A Minibinder for a Bacterial Carbonic Anhydrase

The most distinctive feature of this site is an arginine on a target helix, a positive charge set among greasy neighbors. The target was carbonic anhydrase from the Terrabacteria group, an enzyme that interconverts carbon dioxide and bicarbonate; the binder was a minibinder of 63 residues.

Target sequence: MIVTLNGKTPKIHPDAFIAPNATIIGDVEVEAGANIWFGAQIRGDNGSIHIGARASIQDNVVIHVAPGGKTIIESDVLVGHGAVVHGCTLKKGCFIGINSVVLDNAVVGEKAMVAALSLVLHNCEIPARHVAVGAPAQVKKEISGESLRVVELGPVLYAENSQIYREQGIGLPGQAEQI
Starting binder sequence: GDDDDDDESIAKMRAELRAMLDDIEERMERNKKGGEMTEEDREEVLQNAALFDRYQVFMEELQ

Structure prediction before any mutation:
């Protein structure tokens, strides 16, 4: 469901995948190759939300924004099922684990990983290519080995998966704005 | 013992994860040549996605 609020209509690139029951409201931009999965709730009502190219916003993810603020999800970011992303910046290629929470003015660095069920507090900075774990999240160690490959390849896999859905006619038709 | 069983289970999980990641990389390389996704590619993607979701919660433990 794509909703205009206060004269602002979501701007969705025609190459993005939007699941039929996802909800996108207001001042939201979705770039090419982004894939927004079932039950995602994305509300740019009192600020703006940017979803970068090939970003994967998985099932039941909630994206909101602080009043007058921004939520920025850069390219190739993966936001795992059920995560809450609120008023923060997710830098290129970072990985937000299942059911984790990232709060206002936090910054998750490039290719960093937030482990499942973690809480990234307000104003917290997770350095690039590091793992953060817990509630509240603590920076543990630099990502290496298979975990780094998962962070790098997860968005690729979900872009491929979304293509399968689109080829079967699954997704919101006519996502591009009409005159 | 019990520790040996846990080590074997973790090693199996790592091997499955590595195989999935190798599939993704190989498919990326094939598709750089401008091909359409084959039926085999579609089957691999679906299987990879199922495994990815399974291991997504255990990534810290597998590092």
């Amino acid at each position: 469901m794509i909703v205009t609020l206060n004269g602002k209509t979501p701007k969705i690139h025609p190459d993005a995948f939007i699941a039929p029951n996802a909800t996108i409201i207001g001042d939201v931009e979705v770039e090419a190759g982004a894939n927004i999965w079932f039950g995602a709730q994305i509300r740019g009502d009192n600020g703006s939300i940017h979803i970068g190219a090939r970003a994967s916003i998985q099932d039941n993810v909630v994206i909101h924004v602080a009043p007058g603020g921004k939520t920025i999800i850069e390219s190739d970011v993966l936001v795992g099922h059920g995560a809450v992303v609120h008023g923060c910046t997710l830098k290129k290629g970072c990985f937000i684990g299942i059911n984790s929470v990232v709060l206002d003015n936090a910054v998750v660095g490039e290719k960093a990983m937030v482990a499942a069920l973690s809480l990234v507090l307000h104003n917290c900075e997770i350095p690039a290519r590091h793992v953060a774990v817990g509630a509240p999240a603590q920076v543990k160690k630099e990502i290496s080995g298979e975990s780094l490959r998962v962070v790098e390849l997860g968005p690729v896999l979900y872009a491929e998966n979304s293509q399968i859905y689109r080829e079967q006619g699954i997704g919101l038709p006519g996502q591009a704005e009409q005159i | 013992g019990d520790d040996d069983d846990d080590d074997e289970s973790i090693a199996k999980m790592r091997a499955e994860l590595r195989a999935m990641l190798d599939d993704i990389e190989e498919r990326m390389e094939r598709n750089k040549k401008g091909g359409e996704m084959t039926e085999e590619d579609r089957e691999e993607v679906l299987q990879n996605a199922a495994l990815f979701d399974r291991y997504q919660v255990f990534m810290e433990e597998l590092q």

The arginine is the target's R149, with V150, L153, V156 and L157 along the same stretch and the acidic E160 and E167 beyond. In the starting design, the binder's D22 and E25 formed salt bridges with R149, its L21 and I24 packed against the nonpolar residues, and its R27 paired with E160. From its second helix, F52 reached L78, F95 and Y158. All structures and binding outcomes described here were computed, not measured. Each trial was compared with the parent sequence, the best design so far.

1. The mutations were L to F at position 21 and E to G at position 25. In the binder, L21 had packed on the target's E146, R149, V150 and L153, while E25 had formed a salt bridge with R149 and packed on L153. Engineered into the parent sequence, the pair was predicted to loosen binding to the target, so the parent stayed unchanged. F21 kept R149, V150 and L153, but G25 made no lasting contact. Losing the negative charge opposite R149 was a likely cause.

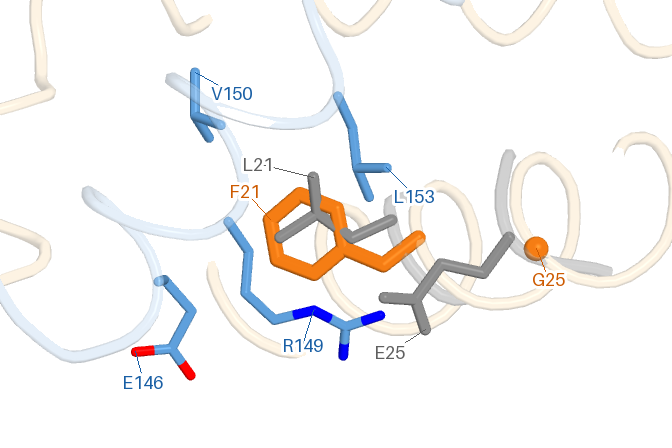
Close-up of L to F at position 21 and E to G at position 25, near the target's E146, R149, V150 and L153, with the old side chains gray, the new ones orange and the target blue. Each close-up shows one of several predicted models, with close polar atoms joined by dashes; the text counts only contacts that most of the models share.

2. L to F at position 21 was tried again, now with D to E at position 53. The binder's D53 had hydrogen-bonded to the target's H81 and Y158. Set against the parent sequence, the pair was predicted to underperform it, and the parent was kept. E53 held both hydrogen bonds and also packed on H81, while F21 again touched R149, V150 and L153. The contacts do not explain the loss.

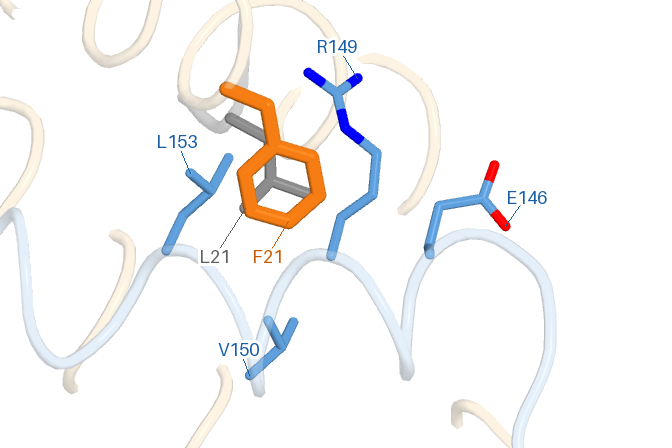
Close-up of L to F at position 21, near the target's E146, R149, V150 and L153.

3. The mutations were V to A at position 45 and E to D at position 60. V45 had packed on the target's E160, N161 and I164; E60 had packed on V133. Modeling suggested that the binder retained its affinity for the target, and the parent stayed in place. A45 kept only a hydrogen bond from its backbone to N161, and D60 just grazed V133. The smaller alanine was apparently tolerated.

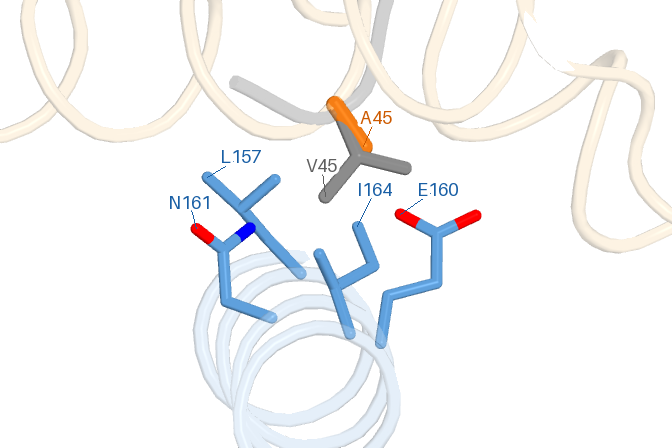
Close-up of V to A at position 45, near the target's L157, E160, N161 and I164.

4. The mutations were I to F at position 24 and M to Y at position 59. I24 had packed on the target's L153, V156 and L157, and M59 on M113 and V150. In this binder, the pair was predicted to reduce binding by a large margin, and it was not carried forward. F24 kept all three of its contacts, but Y59 held none steadily. Tyrosine, bulkier and more polar than methionine, may have suited the nonpolar surface poorly.

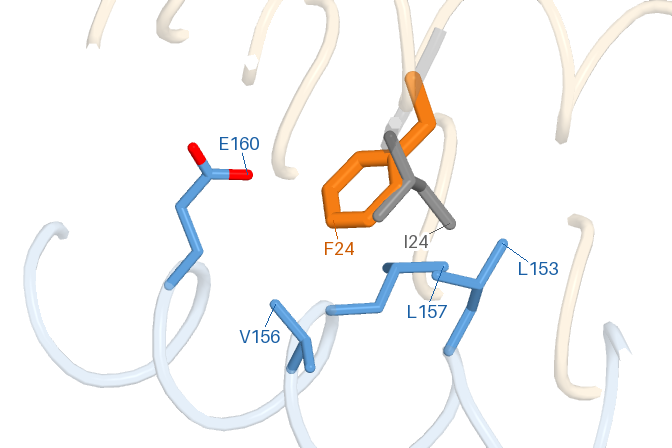
Close-up of I to F at position 24, near the target's L153, V156, L157 and E160.

5. The mutations were V to F at position 45 and Q to T at position 63. V45 had packed on the target's E160, N161 and I164. Q63 had packed on K141 and hydrogen-bonded to S147 and to the backbone of E142. Engineered into the parent sequence, the pair was predicted to loosen binding greatly, and the parent was retained. F45 touched L157 and E160 but lost N161 and I164; T63 kept S147 and packed on E146. The larger phenylalanine may have crowded its surroundings, though the effects were not separated.

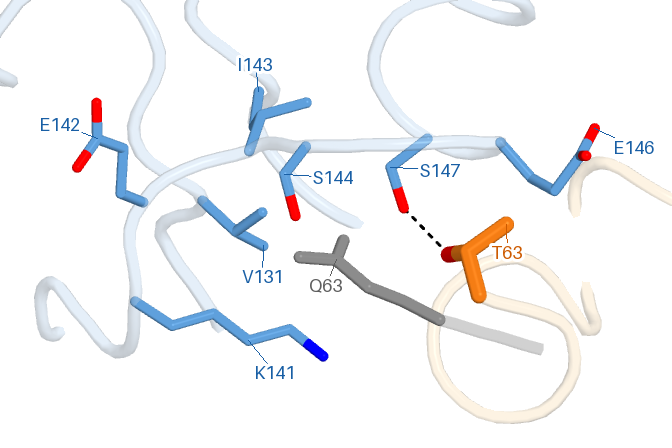
Close-up of Q to T at position 63, near the target's V131, K141, E142, I143, S144, E146 and S147.

6. L to F at position 21 returned, paired with E to S at position 60. L21 had packed on the target's E146, R149, V150 and L153, and E60 on V133. Set against the parent sequence, the pair was predicted to outperform it, and both mutations were carried forward. F21 kept R149, V150 and L153, while S60 packed on A115. A small, neutral serine may have suited this nonpolar spot better than a charged glutamate, but the pair shares the credit.

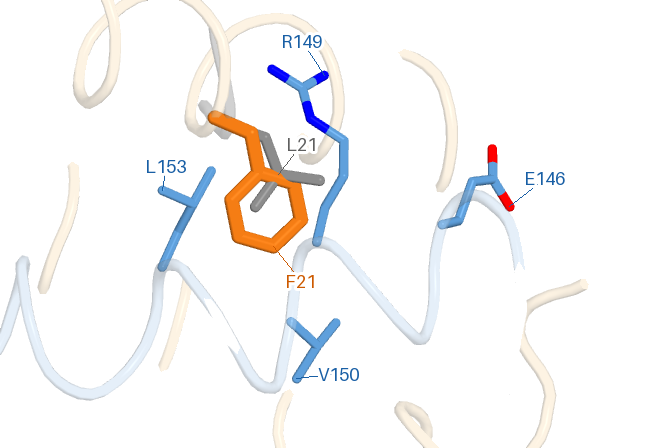
Close-up of L to F at position 21, near the target's E146, R149, V150 and L153.

7. The mutations were E to A at position 25 and M to S at position 59. E25 had bridged to the target's R149 and packed on L153; M59 now packed on F95, M113 and V150. Modeling suggested that the binder lost affinity for the target, so the parent sequence stood. A25 made no steady contact. S59 still touched its three neighbors and gained a hydrogen bond from its backbone to S147. As with glycine at position 25, R149 had lost a charged partner, a plausible cause.

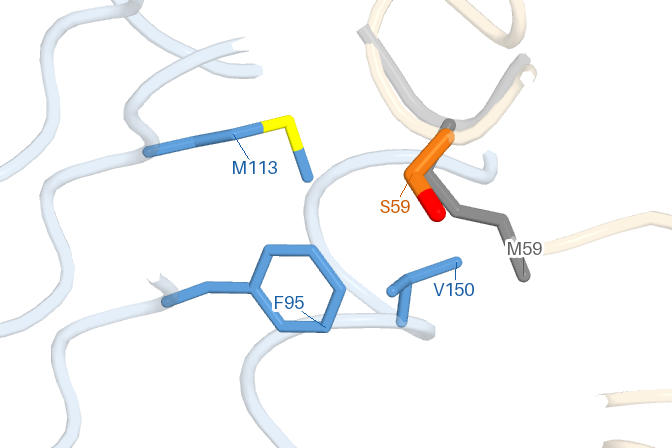
Close-up of M to S at position 59, near the target's F95, M113 and V150.

8. The mutations were T to S at position 38 and Q to V at position 63. T38 had touched nothing steadily, and Q63 now shared a backbone-to-backbone hydrogen bond with the target's E146. In this binder, the pair was predicted to boost binding, and both mutations joined the parent sequence. S38 still made no steady contact. V63 packed on M113, S147 and V150, and its backbone hydrogen-bonded to K141. Nonpolar valine matched M113 and V150 chemically, but the contacts do not settle how much that contributed.

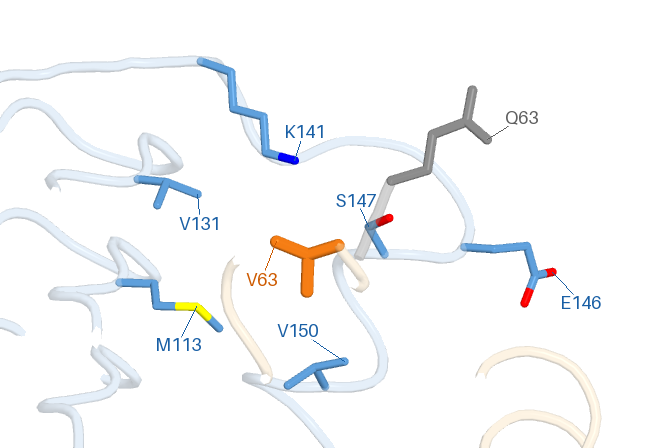
Close-up of Q to V at position 63, near the target's M113, V131, K141, E146, S147 and V150.

9. V to A at position 45 was tried again, with Q to D at position 56. V45 had packed on the target's E160, N161 and I164; Q56 had hydrogen-bonded to Q58 and packed on I98. Engineered into the parent sequence, the pair was predicted to loosen binding greatly, and it was set aside. A45 kept E160 and a backbone hydrogen bond to N161. D56 packed on F95 and I98 and hydrogen-bonded to the backbone of I98. Since the alanine had been tolerated earlier, the aspartate's charge beside nonpolar residues was the likelier problem.

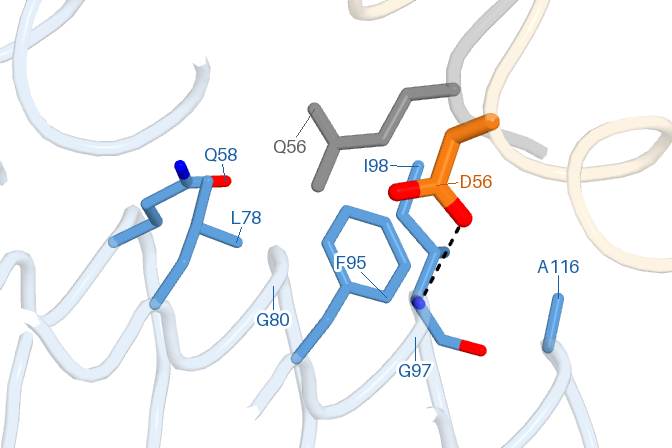
Close-up of Q to D at position 56, near the target's Q58, L78, G80, F95, G97, I98 and A116.

10. The mutations were F to Y at position 21 and E to D at position 25. F21 had packed on the target's R149, V150 and L153, with a backbone hydrogen bond to R149; E25 had bridged to R149 and packed on L153. Set against the parent sequence, the pair was predicted to fall far short of it, and the parent remained. Y21 lost V150 and the hydrogen bond. D25 kept its salt bridge but lost L153, perhaps because aspartate is shorter.

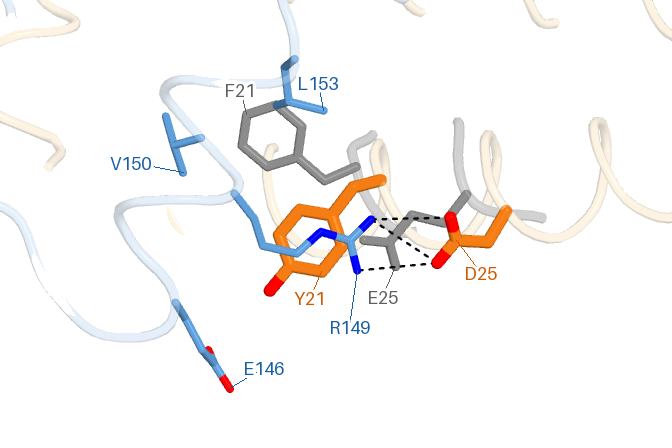
Close-up of F to Y at position 21 and E to D at position 25, near the target's E146, R149, V150 and L153.

11. The mutations were F to L at position 21 and M to L at position 59. F21 had packed on the target's R149, V150 and L153, and M59 on F95, M113 and V150. Modeling suggested that the binder retained its affinity for the target; the parent was not replaced. Both leucines kept the same packing partners, though the backbone hydrogen bond from position 21 to R149 was gone. One nonpolar side chain probably stood in for another.

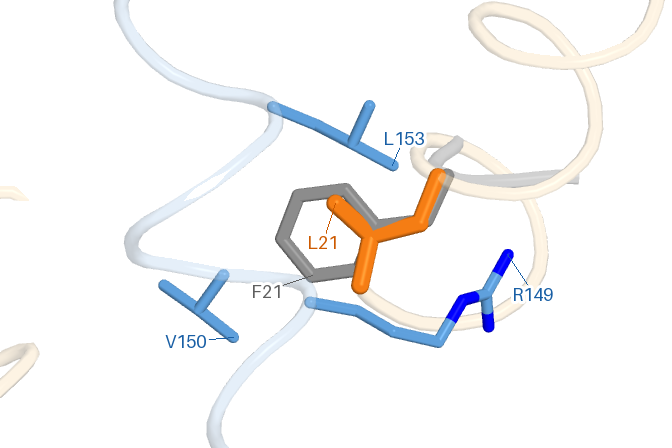
Close-up of F to L at position 21, near the target's R149, V150 and L153.

12. The mutations were R to Y at position 27 and L to Q at position 62. R27 had packed on the target's E160 and formed a salt bridge with it, while L62 had only brushed S147. In this binder, the pair was predicted to reduce binding severely, and the parent sequence was kept. Neither new side chain could be placed reliably, so no new contacts can be described. Loss of the positive charge facing E160 was a likely contributor.

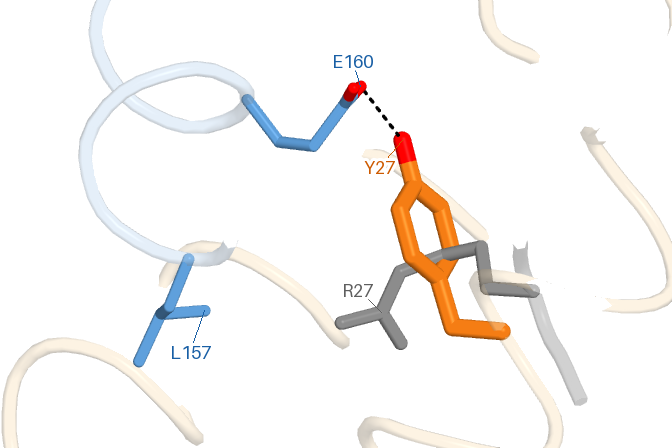
Close-up of R to Y at position 27, near the target's L157 and E160.

13. The mutations were M to F at position 20 and M to R at position 37. M20 had barely met the target's L157; M37 had packed on E160, Q163 and I164, with a backbone hydrogen bond to E167. Engineered into the parent sequence, the pair was predicted to loosen binding greatly, and the parent stood. F20 made no steady contact. R37 gained a salt bridge with E167 but kept only I164 from its former packing. That lost packing may have outweighed the new charge pair.

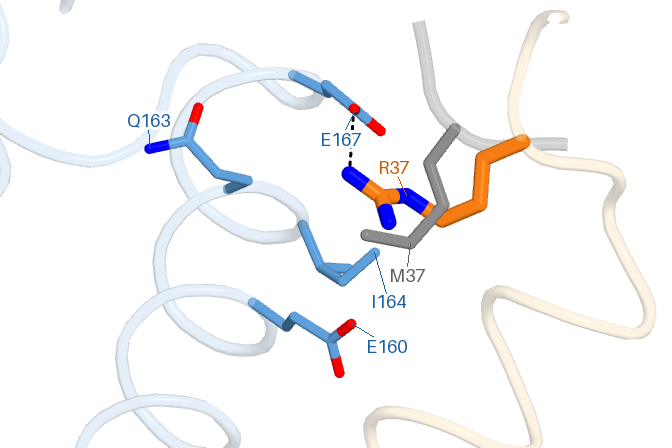
Close-up of M to R at position 37, near the target's E160, Q163, I164 and E167.

14. The mutations were Q to K at position 56 and M to L at position 59. Q56 had hydrogen-bonded to the target's Q58 and packed on I98; M59 had packed on F95, M113 and V150. Set against the parent sequence, the pair was predicted to underperform it, and was not adopted. K56 hydrogen-bonded to Q58, H81 and Y158 and packed on F95 and I98, while L59 kept its partners. Despite the added contacts, a charge beside nonpolar residues may have been costly.

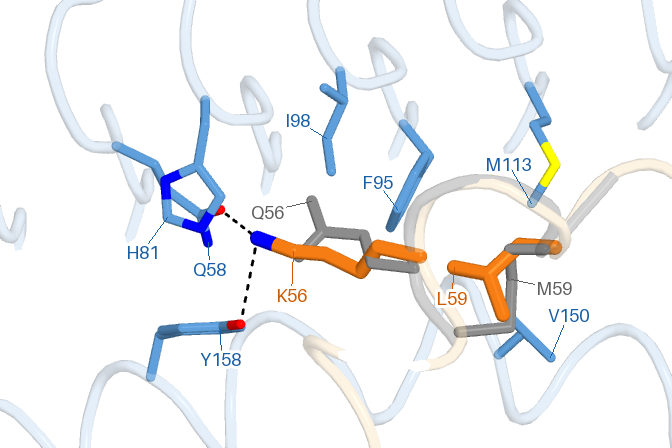
Close-up of Q to K at position 56 and M to L at position 59, near the target's Q58, H81, F95, I98, M113, V150 and Y158.

15. F to L at position 21 came back, with V to D at position 63. F21 had packed on the target's R149, V150 and L153; V63 had packed on M113, S147 and V150, with a backbone hydrogen bond to K141. Modeling suggested that the binder retained its affinity for the target, and the parent was unchanged. L21 kept its packing, while D63 swapped its own for a hydrogen bond to S147. Polar S147 could plausibly accommodate aspartate, so valine's packing did not appear essential.

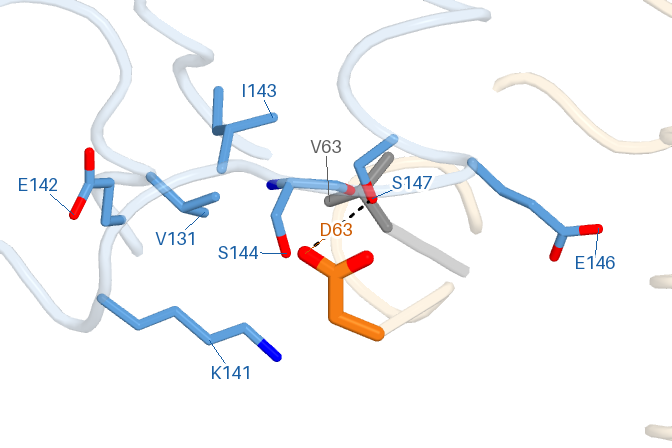
Close-up of V to D at position 63, near the target's V131, K141, E142, I143, S144, E146 and S147.

16. The mutations were R to E at position 27 and M to L at position 59. R27 had packed on the target's E160 and bridged to it; M59 had packed on F95, M113 and V150. In this binder, the pair was predicted to reduce binding drastically, and the parent sequence was retained. L59 kept all its contacts, but E27 placed a negative charge near E160. Repulsion between like charges was the likely cause.

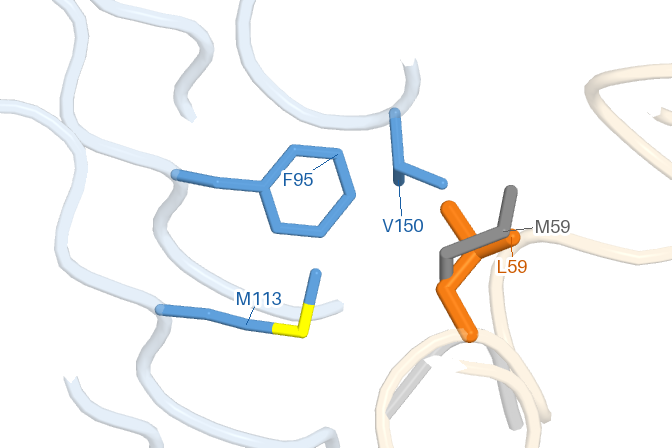
Close-up of M to L at position 59, near the target's F95, M113 and V150.

The best design overall was therefore the parent sequence set in trial 8, carrying F21, S38, S60 and V63. It was predicted to bind better than the starting design.

Final binder sequence: GDDDDDDESIAKMRAELRAMFDDIEERMERNKKGGEMSEEDREEVLQNAALFDRYQVFMSELV

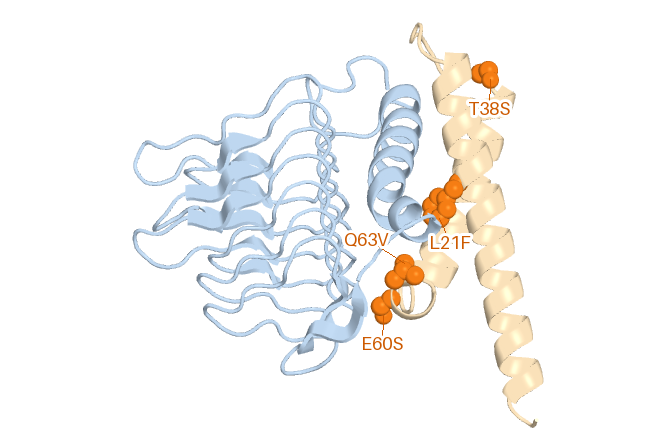
The whole final complex, with the target pale blue, the binder pale orange and the side chains that differ from the start shown as orange spheres.

What this target wants, as far as the predictions show, is a binder that matches charge and grease in turn. They favor an acid at position 25 to face R149: glycine and alanine there both came with losses, and aspartate did no better alongside tyrosine at position 21. They favor arginine at position 27 to face E160, since tyrosine and glutamate both accompanied large losses. Position 21 is best kept nonpolar, with phenylalanine and leucine looking interchangeable.

Position 59 favors methionine or leucine against F95, M113 and V150, over serine or tyrosine. Position 56 favors neutral glutamine, as either charge came with a loss. Position 45 tolerated alanine once, but phenylalanine came with a large loss, and at position 37 methionine looks safer than arginine. Small, neutral serine is reasonable at position 60, and position 63 seems open to valine or aspartate. Because the mutations came in pairs, these lessons are leads to test, not settled rules.